User: The target is an archaeal probable cyclic pyranopterin monophosphate synthase: MVDISGKGVSLREAVAEGFIRLRPSTVELIRDGKVEKGDVITVAKTAGILAAKRTPDLLPLCHPIPLEKVDVDVSLETNGIRVTSRVMAHYKTGVEMEALTAASVALLTVWDMVKKYEKNDQGQYPETSIENIRVVSKIKI
The starting design is a 63-residue minibinder: DDDDEPVSIEEQREAVEFILRTLVRAKEELGGDLTPEEMEVLEEALRSLARKRAKLARQEAAQ

Modelled complex:
């Protein structure tokens, strides 16, 4: 009997990243653990991991994929925070949407936790942006 | 959220409590789908927030 599933199951890995631009003073609050709502890094990592697991609930075209690893790295830079996500699964299709979702939600979580420090006198965010959310790599083994 | 006034100790505590409840609920709902490494990230977040809660409780008692 021949396996006729047009795409065999293989090891799939995807890496995504994105960046949130922040005032340097906000980055220093994060580095020093002084953000009033709590630990930005661990909460953002956690939110990203959970979001990857919930991707089919968020993106209507994504099918459930049993994810075997979700890793979210949160790196502080002078003018913002860089998030890198890595997702792995054995499956018929890639996991880049799960990686993108993890990175995106981690970045949104950073924004939500620090937004008080980013607003100007008019309640606007003139210096804050999420930038360059992208797939860094896709691997099929 | 729209208010730029300084965040009171009580408001900070309420925010921390809300995040804690959300993550505890997520652990209950998704914990079986987390690897040991992923669970450790969640557990570290819970521990960090619990430490923040304890610090805020001490600051509140000192007011």
């Amino acid at each position: 009997m021949v396996d006729i599933s047009g795409k065999g199951v293989s090891l799939r890995e995807a890496v995504a990243e994105g960046f949130i631009r922040l005032r340097p003073s906000t980055v220093e609050l994060i580095r020093d653990g002084k953000v009033e709502k709590g630990d930005v890094i661990t909460v953002a990592k956690t939110a990203g991991i959970l979001a990857a697991k919930r991707t089919p609930d968020l993106l209507p075209l994504c099918h459930p994929i049993p994810l075997e690893k979700v890793d979210v790295d949160v790196s502080l830079e002078t003018n913002g925070i860089r998030v890198t996500s890595r997702v792995m699964a054995h499956y018929k299709t890639g996991v880049e949407m799960e990686a993108l979702t993890a990175a995106s939600v981690a970045l949104l979580t950073v924004w939500d936790m620090v937004k008080k420090y980013e607003k100007n006198d008019q309640g606007q965010y003139p210096e804050t942006s999420i930038e360059n959310i992208r797939v860094v790599s896709k691997i099929k083994i | 959220d729209d208010d730029d006034e300084p965040v009171s100790i009580e408001e900070q505590r309420e925010a921390v409590e809300f995040i804690l409840r959300t993550l505890v609920r997520a652990k209950e709902e998704l914990g079986g789908d987390l690897t040991p490494e992923e669970m450790e990230v969640l557990e570290e977040a819970l521990r960090s927030l619990a430490r923040k809660r304890a610090k805020l409780a001490r600051q509140e008692a000192a007011q």
How does it sit?

Model: Two binder helices lie across the target's Thr42, Val43, Thr46, Ile49 and Leu50. The binder forms salt bridges with the target's Lys53 and Arg54, while its N-terminal loop reaches Glu36 and Lys116. All structures here are modeled, so every binding effect is a prediction rather than a measurement.

User: The binder's Asp2 has no steady contact, and Leu23 rests on the target's Thr46. Does D2N+L23F leave binding unchanged?

Model: No, predicted binding goes up, and this variant becomes the parent sequence. Asn2 stays free, while Phe23 spans the target's Val43, Thr46 and Leu50, though binder Ser48 and Leu49 loosen their contacts. The ring probably covers this nonpolar patch better.

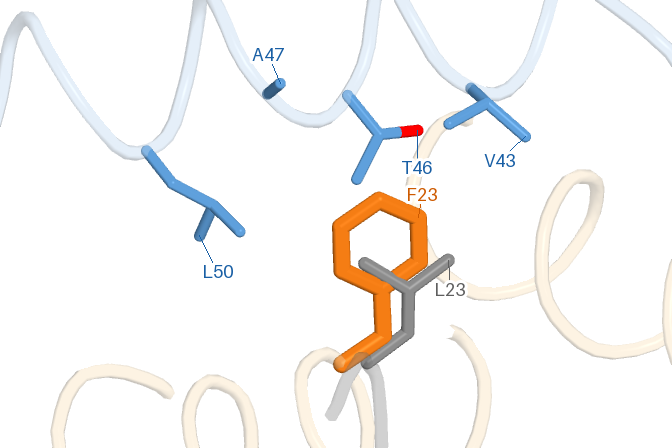
L23F beside target Val43, Thr46 and Leu50, with the old side chain gray, the new one orange and target residues blue. In every panel, a dashed line is a polar contact in that particular model; the description keeps to bonds found in a majority of the models.

User: Binder Glu38 lies against the target's Ile49, forms a salt bridge with Lys53 and hydrogen-bonds to the Val70 backbone. Binder Ser48 grazes Asp39 and Thr42. Briefly: E38D+S48E and binding?

Model: Impairs it greatly in the prediction, leaving no reliable pose. Aspartate may be too short to reach both polar partners, and Glu48 may repel the target's Asp39.

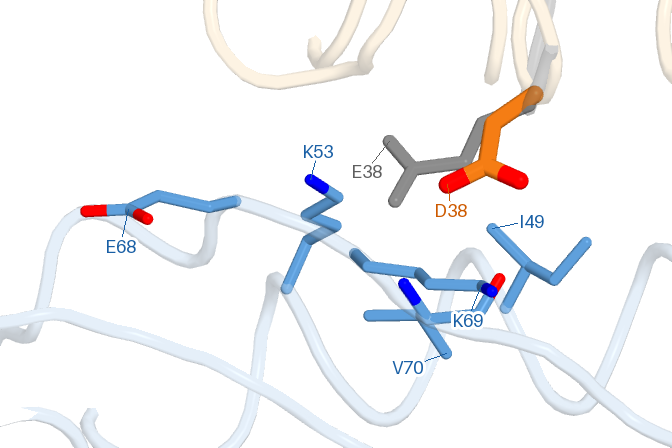
E38D overlaid on the parent pose, near target Ile49, Lys53 and Val70.

User: Binder Leu42 contacts the target's Thr46. Does E38Q+L42V favour binding or disfavour it?

Model: Strongly disfavours it, as modeled. Gln38 still touches the target's Ile49 and hydrogen-bonds to Lys53, but the salt bridge and Val70 bond are gone. Val42 meets Leu50 instead of Thr46. Both the lost charge and the altered packing could contribute.

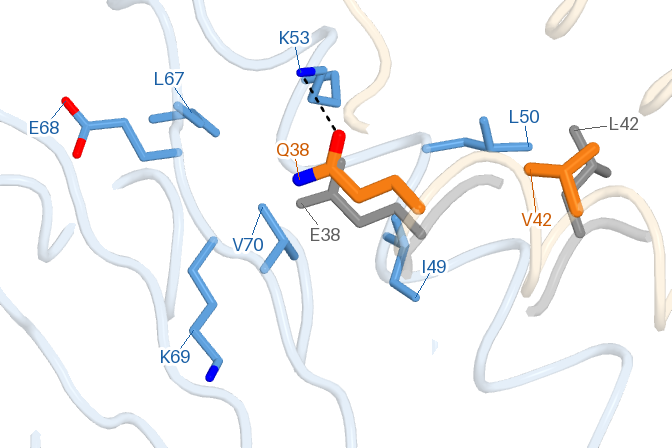
E38Q+L42V near target Ile49, Leu50, Lys53 and Val70.

User: Binder Glu29 pairs with the target's Arg54. Does E29D+E38Q leave binding unchanged?

Model: No, predicted binding falls sharply, and the pose is uncertain. Shortening one acid and neutralizing the other may undermine both salt bridges.

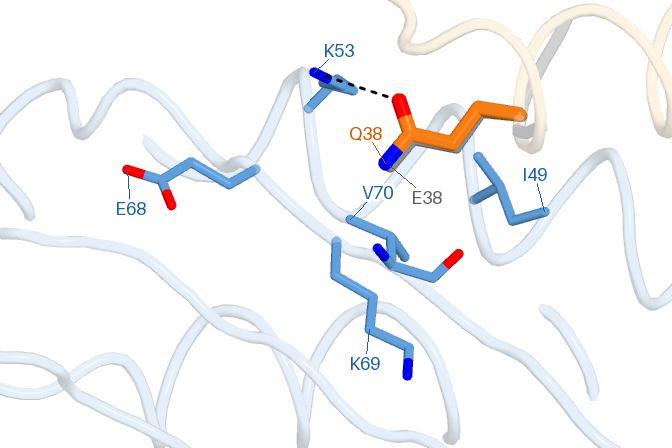
E38Q near target Ile49, Lys53 and Val70.

User: Binder Val41 sits against the target's Lys45 and Ile49, and binder Leu49 brushes Val43. Briefly: V41A+L49E and binding?

Model: A large predicted loss, with no dependable placement. Alanine offers less packing surface, and glutamate brings charge toward a nonpolar spot.

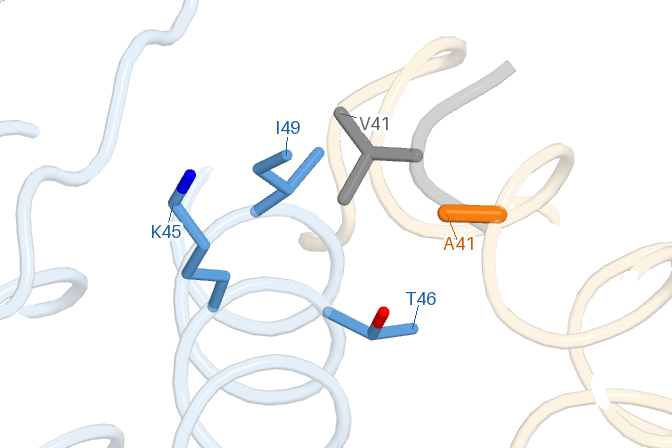
V41A overlaid on the parent pose, near target Lys45, Thr46 and Ile49.

User: Binder Leu30 leans on the target's Arg54. Does L30N+S48E favour binding or disfavour it?

Model: The model disfavours it heavily and finds no convincing pose. Asparagine may pack poorly along the arginine's hydrocarbon stretch, though S48E could also be responsible.

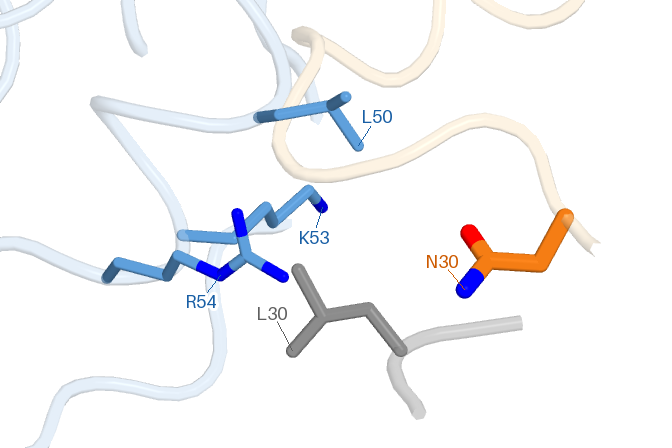
L30N overlaid on the parent pose, near target Leu50, Lys53 and Arg54.

User: Binder Pro6 skims the target's Glu36, and Phe23 covers Val43, Thr46 and Leu50. Does P6E+F23L leave binding unchanged?

Model: No, computed binding drops steeply. Leu23 only grazes the target's Thr46, Glu6 has no stable partner, and binder Glu5 loses its bond to Lys116. A few contacts form elsewhere. This supports a role for the ring, although losing proline may also unsettle the loop.

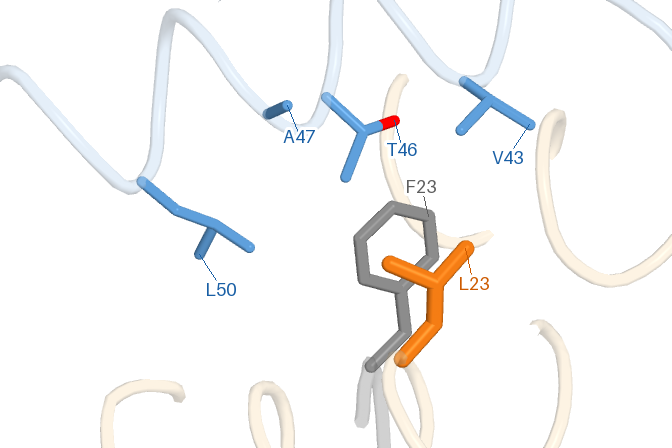
F23L near target Val43, Thr46 and Leu50.

User: Binder Glu5 makes a backbone hydrogen bond with the target's Lys116, and binder Ala45 nestles against Thr42 and Thr46. Briefly: E5Q+A45V and binding?

Model: Impairs it severely in the model, with no settled pose. Glutamine keeps the same backbone, so crowding by valine seems the likelier cause.

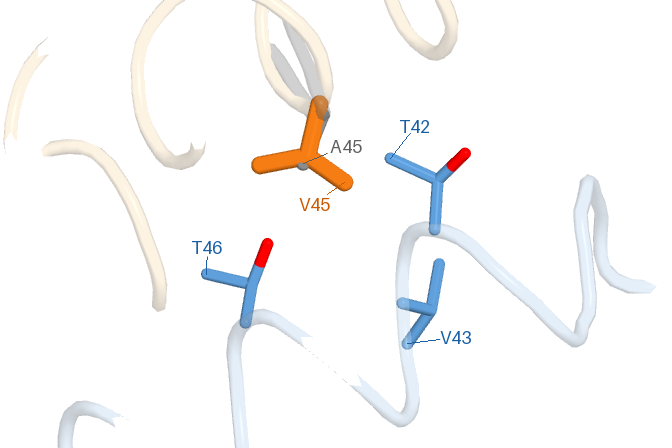
A45V near target Thr42, Val43 and Thr46.

User: Binder Asp3 lightly touches the target's Lys116 and Lys119. Does D3S+A45L favour binding or disfavour it?

Model: Disfavours it, by a wide predicted margin. Ser3 grazes the target's Lys116, and Leu45 adds Val43 to the two threonines. Contacts with Lys37 and Leu50 switch to other binder residues, suggesting that the extra bulk shifts the helices.

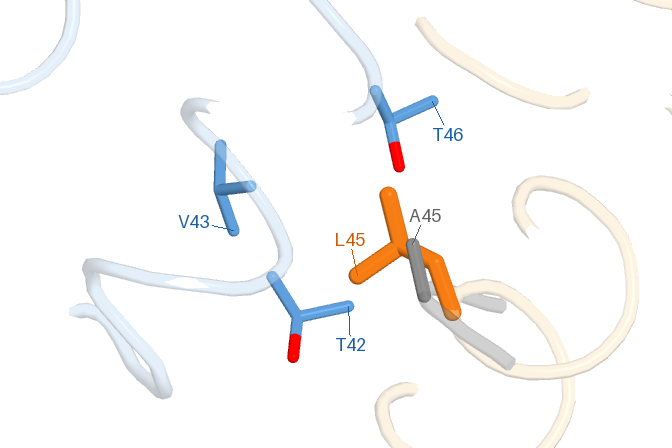
A45L near target Thr42, Val43 and Thr46.

User: Binder Gln12 rests against the target's Glu36. Does Q12R+E38F leave binding unchanged?

Model: No, expected binding is far weaker, and the pose is unresolved. Phenylalanine cannot supply Glu38's polar bonds, which may mask any benefit from arginine.

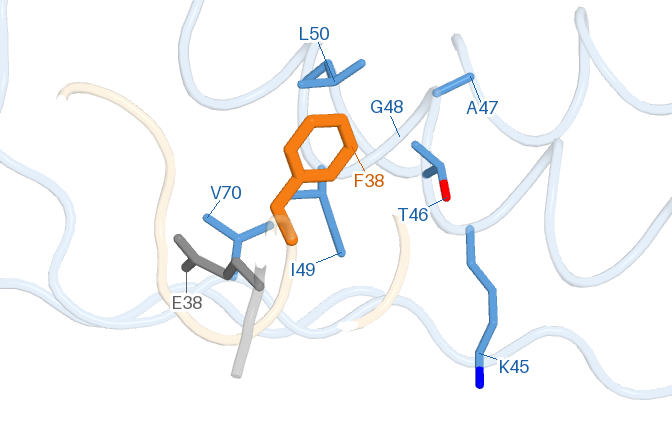
E38F overlaid on the parent pose, near target Ile49, Leu50 and Val70.

User: Binder Val7 contacts the target's Glu36 and Lys116, with a backbone hydrogen bond to Glu36. Briefly: D3T+V7I and binding?

Model: Improves it in the prediction, so both substitutions join the parent sequence. Thr3 has no lasting contact, and Ile7 keeps valine's partners. Isoleucine may fit more snugly, but the contacts don't explain the gain.

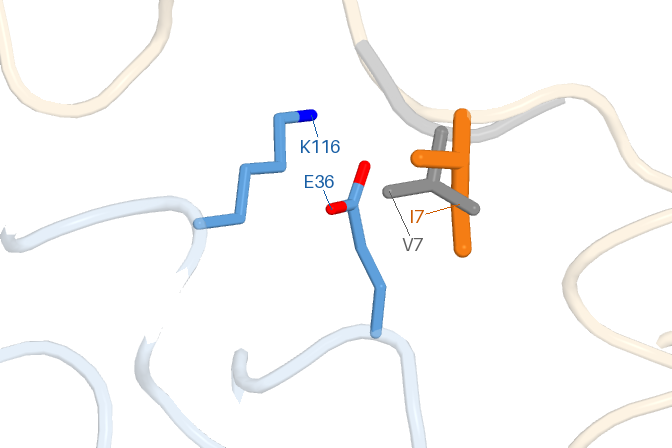
V7I near target Glu36 and Lys116.

User: Binder Pro6 now brushes the target's Glu36 and Lys116, and Glu38 keeps its partners. Does P6E+E38D favour binding or disfavour it?

Model: Strongly disfavours it, with no trustworthy pose predicted. Aspartate's short reach is again suspect, but each substitution has already appeared in a poor variant.

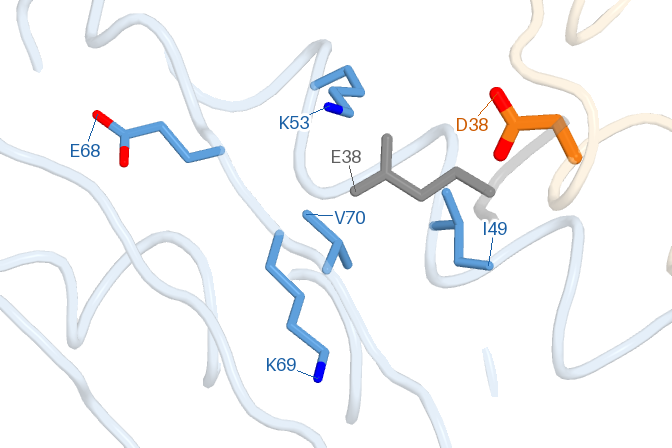
E38D overlaid on the parent pose, near target Ile49, Lys53 and Val70.

User: Binder Glu44 skims the target's Thr42, and binder Leu49 skims Lys37 and Val43. Does E44Q+L49F leave binding unchanged?

Model: No, modeled binding goes down sharply, without a clear pose. Such light contacts hardly explain it. Perhaps leucine's shape helps hold the binder's helices together.

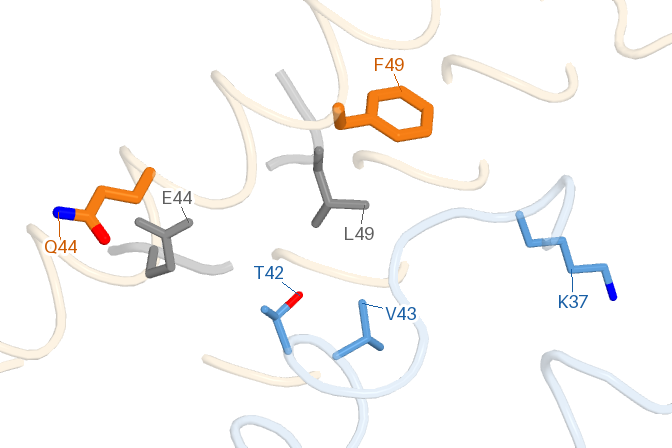
E44Q+L49F overlaid on the parent pose, near target Lys37, Thr42 and Val43.

User: Binder Asp33 hydrogen-bonds through its backbone to the target's Lys53, and Thr35 grazes Glu68. Briefly: D33F+T35D and binding?

Model: A severe predicted setback, leaving the placement uncertain. The turn between the binder's helices may distort, or Asp35 may repel the target's Glu68.

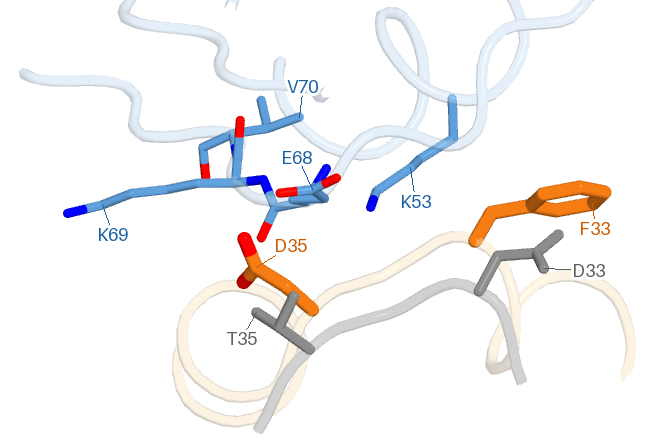
D33F+T35D overlaid on the parent pose, near target Lys53 and Glu68.

User: At binder Leu30 and Thr35 again, does L30E+T35R favour binding or disfavour it?

Model: The prediction disfavours it heavily and yields no firm pose. Both new charges look complementary to the target's Arg54 and Glu68, but leucine's packing or threonine's fit in the turn may matter more.

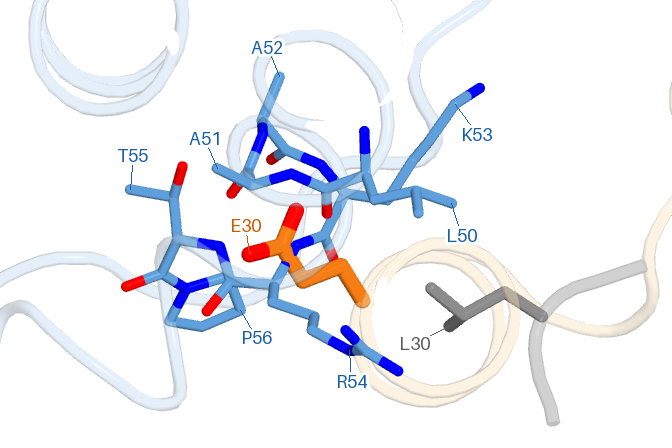
L30E overlaid on the parent pose, near target Leu50, Lys53 and Arg54.

User: Binder Asn2 has no steady partner, and Ala15 touches the target's Lys37. Does N2P+A15E leave binding unchanged?

Model: Yes, predicted binding is about the same, and the parent sequence stays. Pro2 remains free, and Glu15 lies against the target's Lys37 without a salt bridge, suggesting room at this edge.

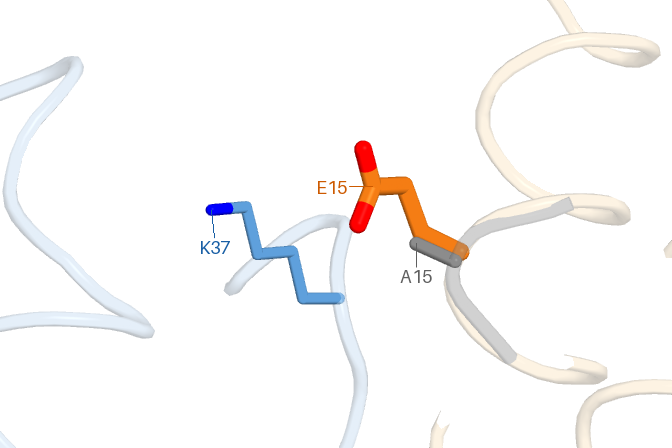
A15E beside target Lys37.

User: Binder Leu34 lies along the target's Lys53, which also pairs with Glu38. Briefly: L34A+E38W and binding?

Model: Impairs it greatly, as computed, with no credible pose. Trimming the leucine and replacing the acid probably strip the target's Lys53 of both packing and a charge partner.

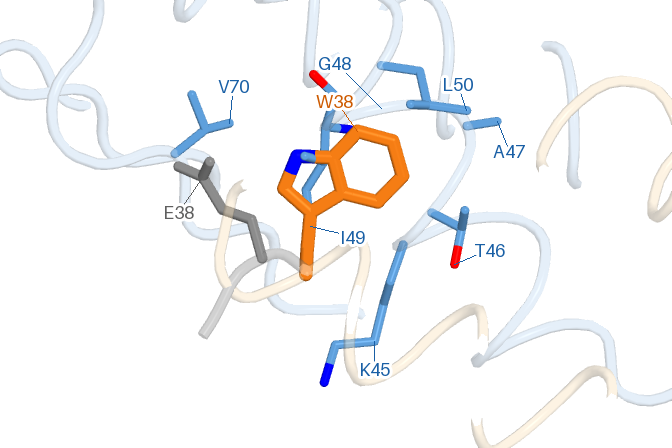
E38W overlaid on the parent pose, near target Ile49, Leu50 and Val70.

User: Which design is best overall?

Model: The one carrying D2N+D3T+V7I+L23F, which has a confident modeled interface and is predicted to bind far better than the start: DNTDEPISIEEQREAVEFILRTFVRAKEELGGDLTPEEMEVLEEALRSLARKRAKLARQEAAQ

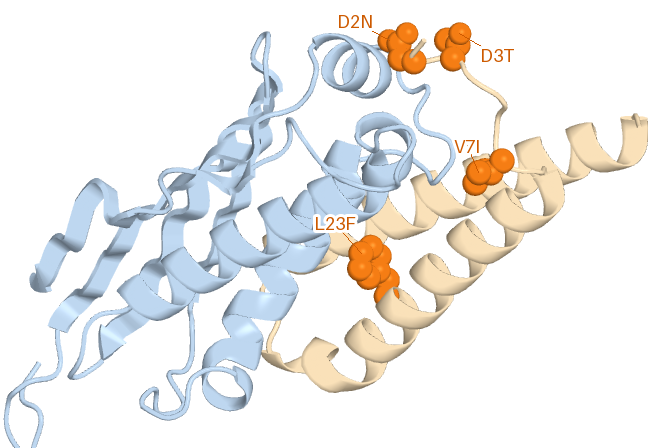
The final complex, with the target pale blue, the binder pale orange and side chains that differ from the start as orange spheres.

User: What does this target want from a binder?

Model: The predictions favour nonpolar packing bordered by long acidic side chains, though paired substitutions leave each residue's share uncertain. They favour phenylalanine at binder position 23, over the target's Val43, Thr46 and Leu50, and glutamate at 38, reaching the target's Lys53 and Val70 backbone. Every variant that replaces Glu38 fares much worse, whether the newcomer is shorter, neutral or aromatic.

They also favour keeping binder Glu29 and Leu30 at the target's Arg54, binder Leu34 at Lys53, and binder Val41 and Leu42 at Ile49 and Thr46. Isoleucine suits binder position 7, while positions 2 and 15 appear tolerant. The models argue against enlarging binder Ala45, making Leu30 polar, or assuming that lightly touching residues such as Pro6, Thr35, Ser48 and Leu49 are free to change.